User: A glutamate sits among the aromatic side chains of the site on this target, a bacterial transcription activator effector binding domain-containing protein.

The target sequence is: MPYKATIVDLPDLRLMVSRASEFPGGLKAAWDGLESRLSSLKGRKFYGVSRYEGSQVAYFTGVEPLSDEEVTALGLPTMMVKGGKHARAKLLDWPNHTDKIGQIFGELTRDFPMDPTGWALEYYRSQSELHLLMPLAGPKA

The starting minibinder is: MSRRERKEELMEELMEIIWELPALYMLRLYYRVFYKDGLSEEERKEVEEIFNRKIEELEEKAEELQEELKKV

Predicted structure:
């Protein structure tokens, strides 16, 4: 049984980011680059942020800043991920199910009207819980 | 198997692998946050090598699938 999807309404999310130069080949440098800039990794909220741009995937690694002061001090690029309606699938025990992530994104894309200008999110909530979030198109007038 | 069906199968396999990679880097980050400090330097090297080996395996497989997709 695939994971359940629910519709949630998210606030706008500001992230300090590191862009992957290519996907997936640029992921190591993007994560290492983000991690090396932080004084502590403990208690931080990390995200993967992605969108198809043609046949390519634009990918950013992200972390929620602790404060406006941290954003200024580190000088990392920032990204505003627009909130609003998202389809959310929770992947529990995600360390043992990493091979399901692409499948779940595929199911979400098939089952829901995706906003192609919005950003899909991997929200690593904890060591046991991952949220996969896809922005939804609004109803047309 | 038709070319369309072959292409769809390859893309599904690639999707599974390519999206597993960000999660593996995040697992490595969690190891560094929660477990690394309790290990010796030798043990830390062993754990990092396990992550790197797994990541390299998936990257190689993704490259193989991308090459196969070009043929279809």
């Amino acid at each position: 049984m695939p994971y359940k999807a629910t519709i949630v309404d998210l606030p706008d999310l500001r992230l300090m980011v590191s862009r992957a130069s290519e996907f997936p080949g640029g992921l190591k440098a993007a994560w290492d680059g983000l991690e090396s800039r932080l004084s502590s990794l403990k208690g931080r909220k990390f995200y993967g942020v992605s969108r198809y741009e043609g046949s390519q995937v634009a990918y950013f690694t992200g972390v929620e800043p602790l404060s406006d002061e941290e954003v200024t001090a580190l000088g990392l690029p920032t990204m505003m991920v627009k909130g609003g309606k998202h389809a959310r699938a929770k992947l529990l025990d995600w360390p043992n199910h990493t091979d399901k992530i692409g499948q779940i994104f595929g199911e979400l894309t098939r089952d829901f009207p995706m906003d192609p200008t919005g950003w899909a999110l991997e929200y690593y909530r904890s060591q046991s819980e991952l949220h996969l979030l896809m922005p939804l198109a609004g109803p047309k007038a | 198997m038709s070319r369309r069906e072959r292409k769809e199968e390859l893309m599904e396999e690639l999707m599974e692998i390519i999206w597993e990679l960000p999660a593996l880097y995040m697992l490595r980050l969690y190891y560094r946050v929660f477990y690394k400090d309790g290990l010796s330097e030798e043990e830390r090297k062993e754990v990092e090598e396990i992550f790197n080996r797994k990541i390299e395996e998936l990257e190689e497989k993704a490259e193989e699938l991308q090459e196969e997709l070009k043929k279809v």

How does the binder meet that glutamate?

Reply: Binder W19 rests against it, at target E122, while the surrounding helix covers target W31, W94 and Y124. All structures here are computed, and every verdict reflects a prediction, not a measured affinity.

User: Take the binder substitutions W19→D and Y30→W. W19 also touches target F23, Y59, I101 and F105; Y30 touches target W94, S126 and Q127.

Reply: The pair is predicted to be deleterious. W30 keeps the tyrosine's partners, but D19 reaches only target I101, G102 and F105. A small acid probably suits this aromatic pocket poorly, though neither substitution is tested alone.

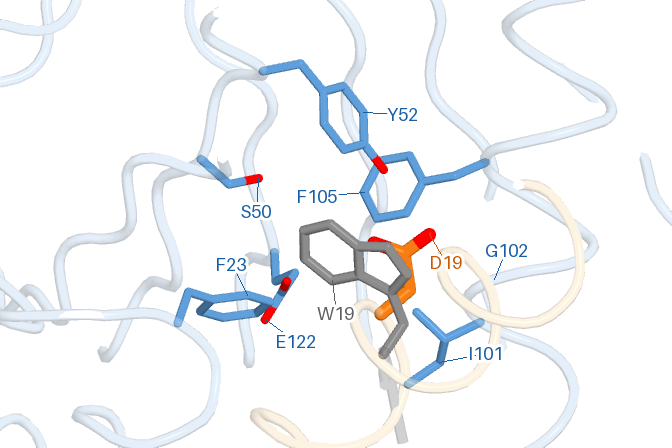
W19→D near target F105 and E122, with the old side chain gray, the new one orange and target residues blue. Each close-up shows one of several predicted models, with close polar atoms joined by dashes; the description keeps to bonds found in a majority of the models.

User: What about M26→V with V33→E? M26 lies against target W31, F46, W94 and Y124, and V33 against target L41 and K42.

Reply: This mutant is more likely to bind, by the model, and becomes the best design so far. V26 keeps those neighbors except F46. E33 hydrogen-bonds to the backbone of target L41, despite nearing the like charge of target E35. Either substitution could be responsible.

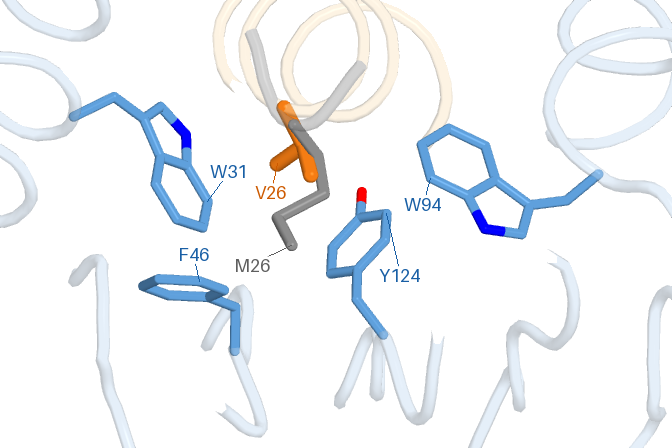
M26→V among target W31, F46, W94 and Y124.

User: Building on that, E16→D? E16 rests on target G102.

Reply: The prediction is deleterious. D16 only grazes target G102 and Q103, and binder M11 and L14 lose target Y52. The charge is unchanged, so reach probably matters.

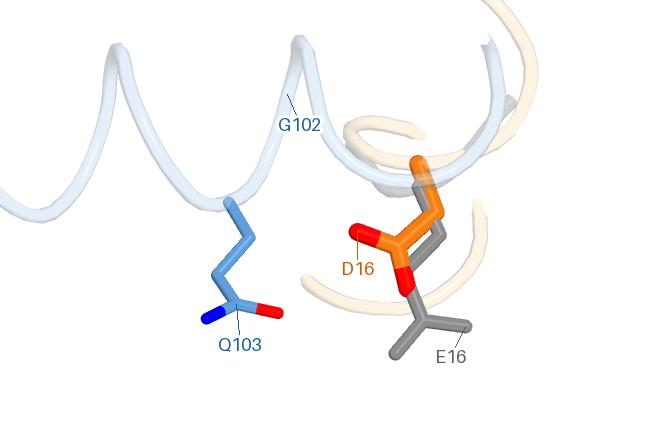
E16→D near target G102 and Q103, with the old binder laid onto the new pose.

User: And I18→L with Y30→Q? I18 contacts target F23, V57 and Y59; Y30 contacts target W94 and Q127.

Reply: By the model, this mutant is less likely to bind. L18 trades target V57 and Y59 for P24, while Q30 keeps its partners but has no ring. Either change could loosen the packing.

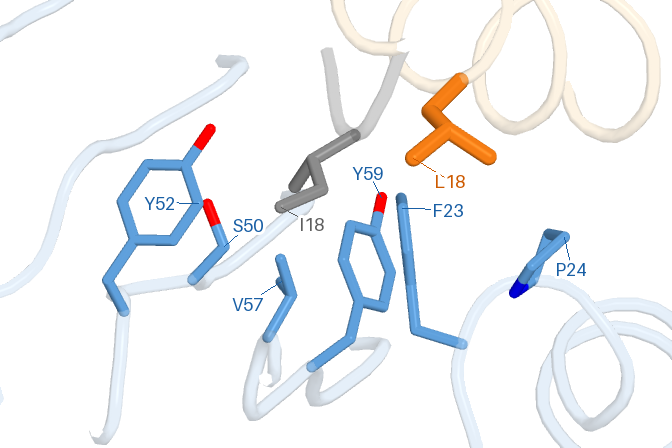
I18→L near target F23, P24, V57 and Y59.

User: N52→K is in the binder's second helix, where N52 has no steady target contact. Does it matter?

Reply: It is predicted to be beneficial and is carried forward. K52 makes no lasting contact either, so the interface doesn't explain the gain.

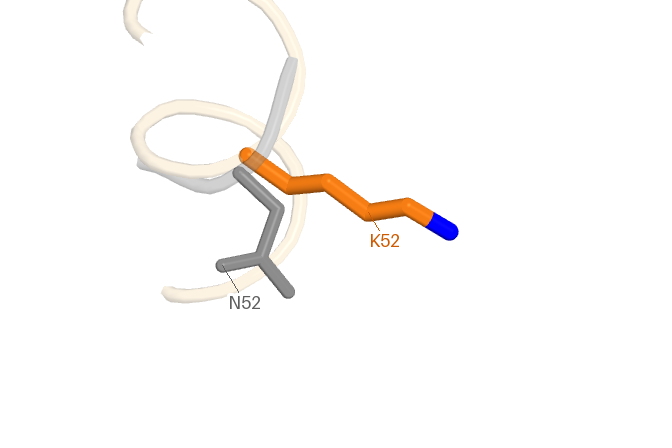
N52→K, with no target residue close enough to draw.

User: How about Y30→L and F34→L? Y30 now touches target F46, W94 and Q127, and F34 touches target L41, K42 and Q127.

Reply: The mutant is far less likely to bind, by the model. L30 retains only target W94, and L34 just brushes Q127. Leucines seem too small to cover this end of the site.

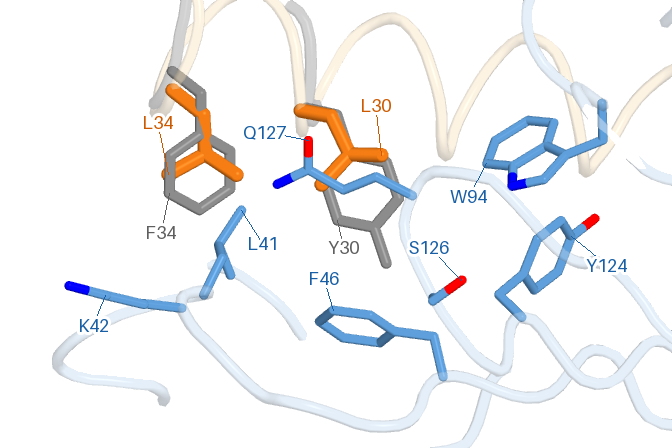
Y30→L and F34→L near target L41, K42, F46, W94 and Q127.

User: Consider M11→L, L14→M, L27→I and L29→I. Binder M11 and L14 meet target Y52, binder L27 meets target W94 and P95, and L29 meets target W31 and E35.

Reply: Together they are predicted to be strongly deleterious. M14 only skims the target, but the others keep their partners, so contacts explain little. Isoleucine's branching near the backbone may strain the helix.

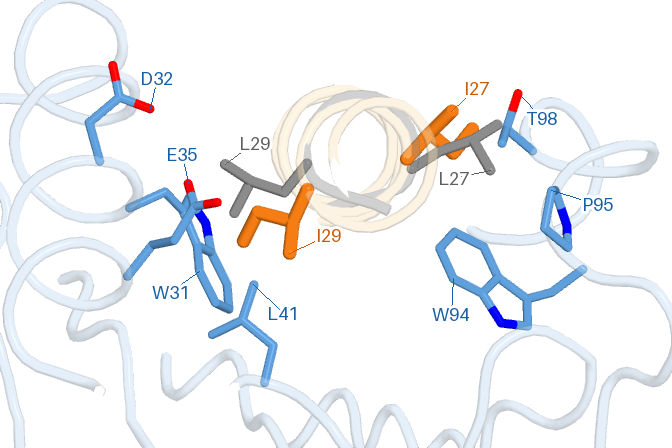
L29→I and L27→I near target W31, E35, W94 and P95.

User: What of E12→M and L29→M? E12 forms a salt bridge with target R110, and L29 sits on target W31 and E35.

Reply: The predicted effect is beneficial, and both are kept. M12 gives up the salt bridge and leans on target T109. M29 exchanges target W31 for L41 and F46, suggesting that a flexible nonpolar chain reaches this patch well, although the credit is shared.

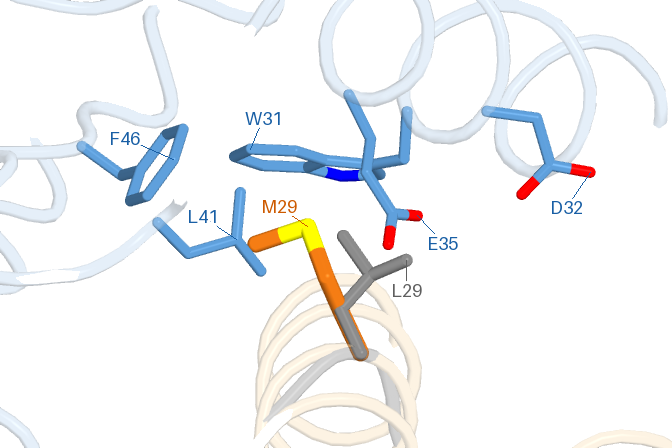
L29→M near target W31, E35, L41 and F46.

User: Now P22→G, A23→G, L24→V and Q66→M. P22 touches target L27, Y59 and E122, A23 touches target Y124, and L24 touches target T98. Q66 hydrogen-bonds to the backbone of target F23.

Reply: This mutant is more likely to bind, by the model, making it the best design so far. G22 and V24 touch only lightly, G23 preserves a backbone hydrogen bond to target Y124, and M66 lies on target F23. Binder E8 gains a hydrogen bond to target Y52. Smaller residues may let the helix settle, but no substitution is isolated.

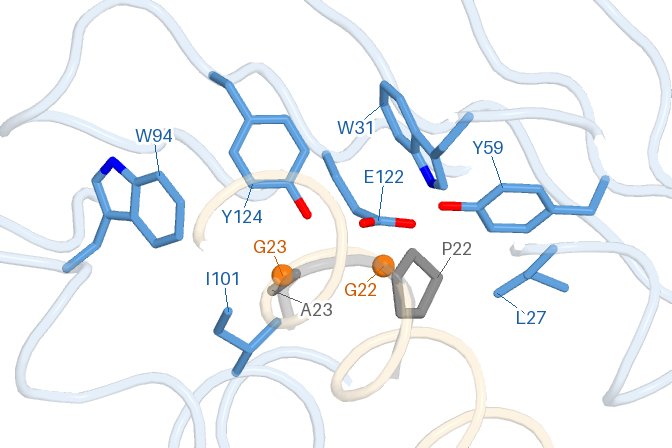
P22→G and A23→G near target Y59, E122 and Y124.

User: And M29→K with F34→D? M29 covers target W31, E35, L41 and F46; F34 covers target L41, K42 and Q127.

Reply: Those are predicted to be deleterious. K29 loses target W31, while D34 forms a salt bridge with target K42 and a hydrogen bond to Q127. The polar gains apparently don't repay the lost nonpolar packing.

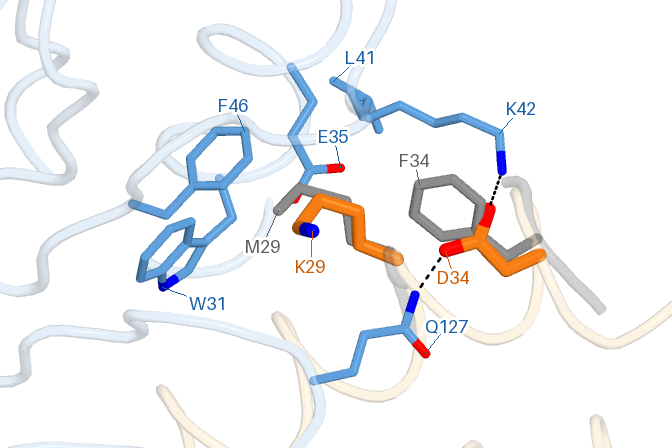
M29→K and F34→D near target W31, L41, K42 and Q127.

User: What does L27→A do? Binder L27 rests on target W94 and P95.

Reply: It is predicted to be neutral, so leucine stays. Alanine touches the same residues, suggesting that the extra bulk adds little.

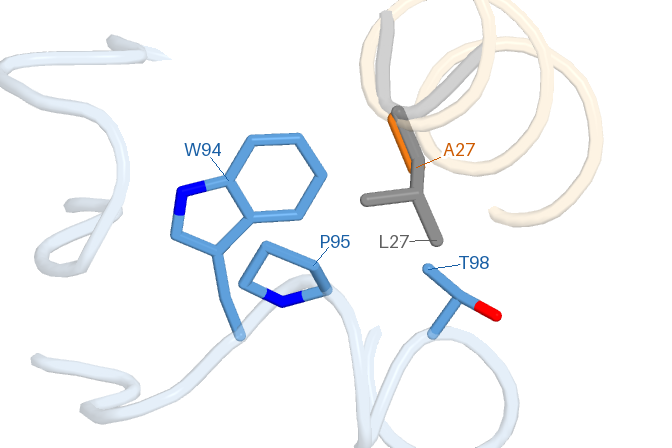
L27→A beside target W94 and P95.

User: And G22→Y? G22 lightly touches target L27, W31, Y59, E122 and Y124.

Reply: Binding becomes less likely, by the model. Y22 packs widely and hydrogen-bonds to the backbone of target Y47, but binder K7 and E8 lose their links to target S55 and Y52. The ring may displace the helix, so added contacts need not help.

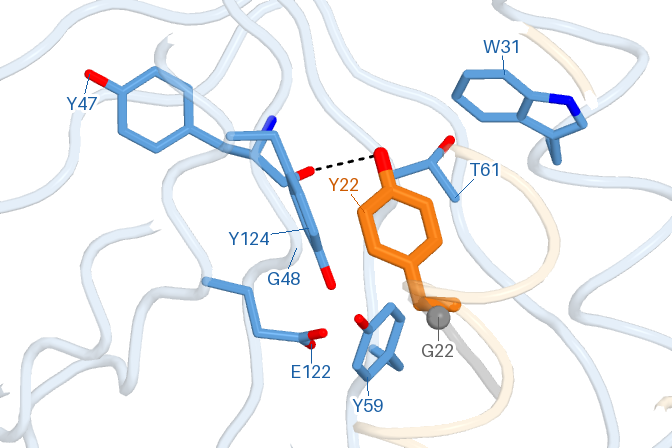
G22→Y among target W31, Y47, Y59, E122 and Y124.

User: Take M11→F, M12→E, E20→L and Y30→K. Both methionines touch target Y52, E20 touches target T98 and D99, and Y30 touches target F46, W94 and Q127.

Reply: The combination is predicted to be deleterious. F11 and E12 shift toward target F105, L20 moves to I101, and K30 scarcely reaches the target. Losing the tyrosine's packing is one plausible cause.

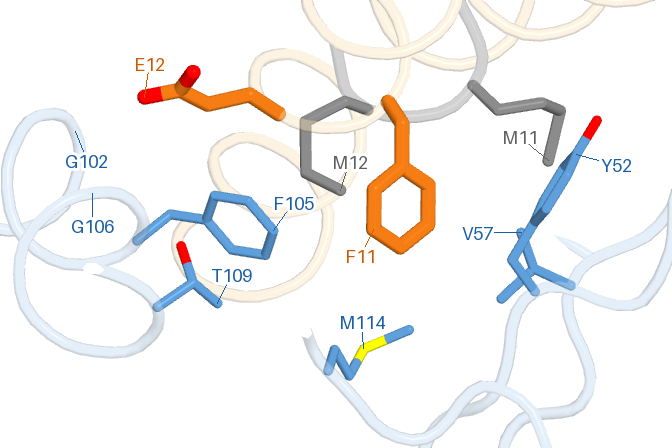
M11→F and M12→E near target Y52, F105 and T109.

User: How about Y25→L and E63→R? Y25 lies on target L27, K28 and W31, and E63 on target P24.

Reply: The mutant is about as likely to bind, by the model, and isn't adopted. Both new residues keep the old partners, so neither the ring nor the negative charge seems essential.

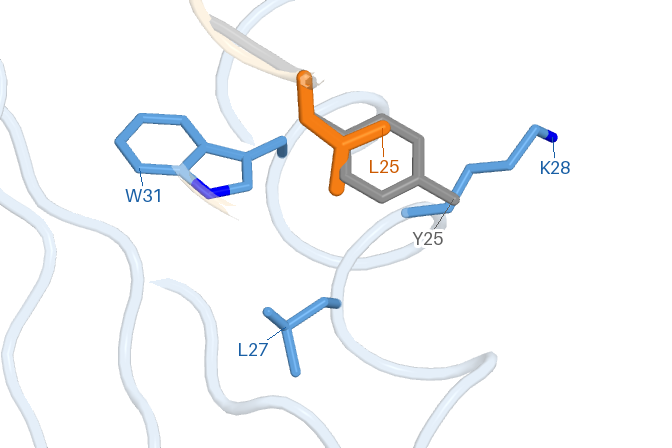
Y25→L against target L27, K28 and W31.

User: And E20→D with F34→Y? E20 contacts target T98 and D99; F34 contacts target L41, K42 and Q127.

Reply: Neutral is the prediction, leaving the best design so far unchanged. D20 keeps target D99 and hydrogen-bonds to the backbone of G102, while Y34 touches only Q127. Retaining an acid and a ring may be enough.

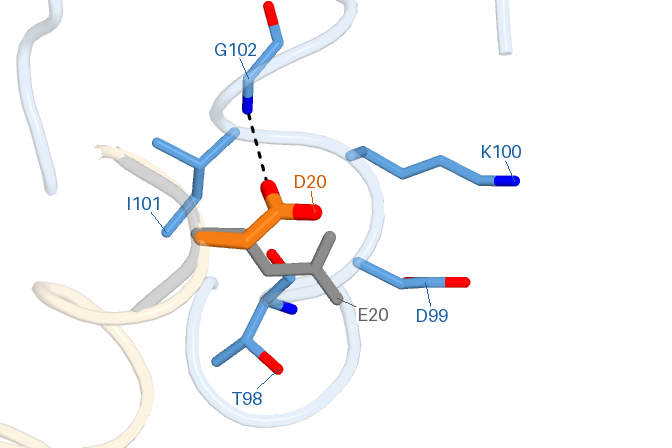
E20→D near target T98, D99 and G102.

User: Consider K7→M, E16→L, R28→A and E33→D. K7 touches target S55 and E33 target L41. E16 and R28 form salt bridges with target R110 and D32, respectively.

Reply: This mutant is less likely to bind, by the model. M7 and D33 keep their contacts, but L16 touches only target G102 and A28 lets go. The lost salt bridges may matter, even though binder R32 gains others.

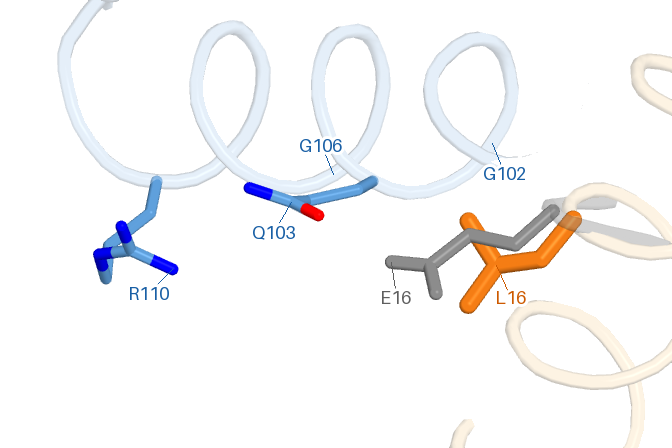
E16→L near target G102, G106 and R110.

User: What about L21→V, G23→S, V24→G and F34→M? L21 touches target L27, G23 bonds to target Y124, V24 grazes target T98, and F34 covers target L41, K42 and Q127.

Reply: A deleterious effect is predicted. V21 and S23 keep their partners, whereas G24 and M34 have no steady contact. The missing ring at 34 may contribute.

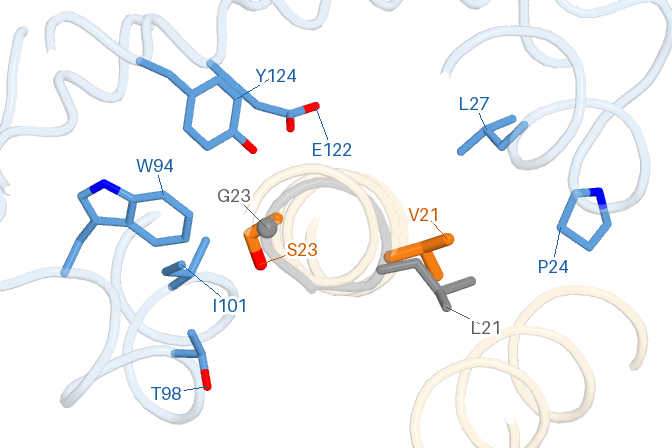
G23→S and L21→V near target L27 and Y124.

User: And L14→M, E16→D, L21→I and V26→F? L14 grazes target V57, E16 pairs with target R110, L21 touches target L27, and V26 touches target W31, W94 and Y124.

Reply: By the model, binding is far less likely. M14 loses contact, D16 loses the salt bridge, and I21 keeps its partner. F26 adds target F46 but may crowd the aromatic cluster. E16→D alone is already predicted to be deleterious and probably shares the blame.

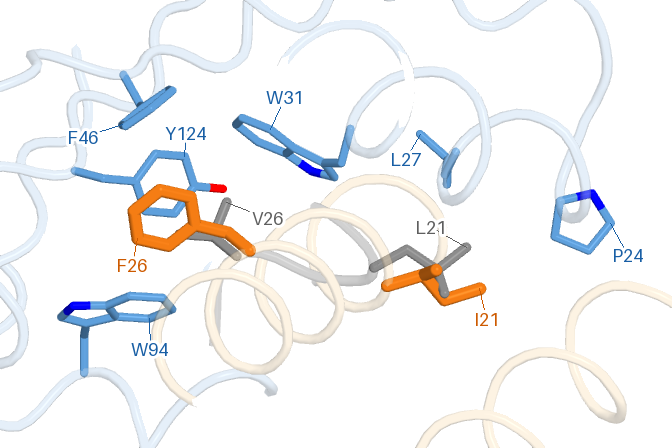
V26→F and L21→I near target L27, W31, F46, W94 and Y124.

User: Which design comes out best overall?

Reply: The one carrying E12→M, P22→G, A23→G, L24→V, M26→V, L29→M, V33→E, N52→K and Q66→M. By the model, it is far more likely to bind than the start, and its interface is confidently predicted.

Its sequence is: MSRRERKEELMMELMEIIWELGGVYVLRMYYREFYKDGLSEEERKEVEEIFKRKIEELEEKAEELMEELKKV

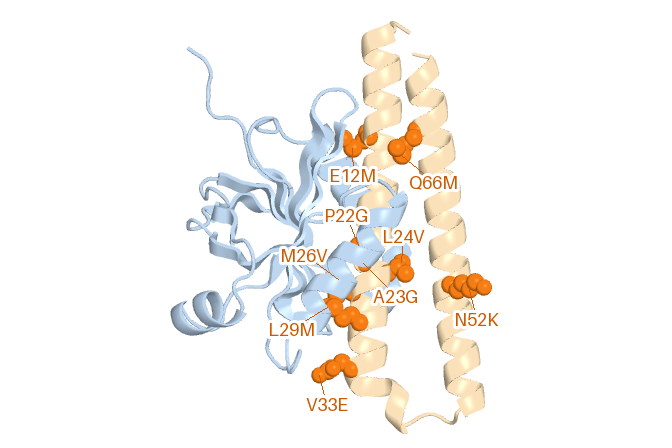
The final complex, target pale blue and binder pale orange, with side chains that differ from the start as orange spheres.

User: So what does this target want from a binder?

Reply: The predictions favor a helix with large nonpolar anchors around a compact middle. Binder W19 fills the pocket at target F105 and E122, with binder I18 on target V57 and Y59. Glycines at 22 and 23 and valine at 26 fit beside target W31 and Y124. Binder M29 reaches target L41 and F46, Y30 covers target W94, and position 34 prefers an aromatic ring near target Q127.

At the edges, they favor methionines at 11 and 12 by target Y52, a full-length glutamate at 16 near target R110, and one at 33 for the backbone of target L41. Binder positions 20, 25, 27 and 63 tolerate some change.

They disfavor rings at 22 or 26, shortening E16, and replacing the nonpolar anchors with charged residues. Most of these preferences come from combined substitutions, so they are less certain than the single-substitution results at 16, 22 and 27.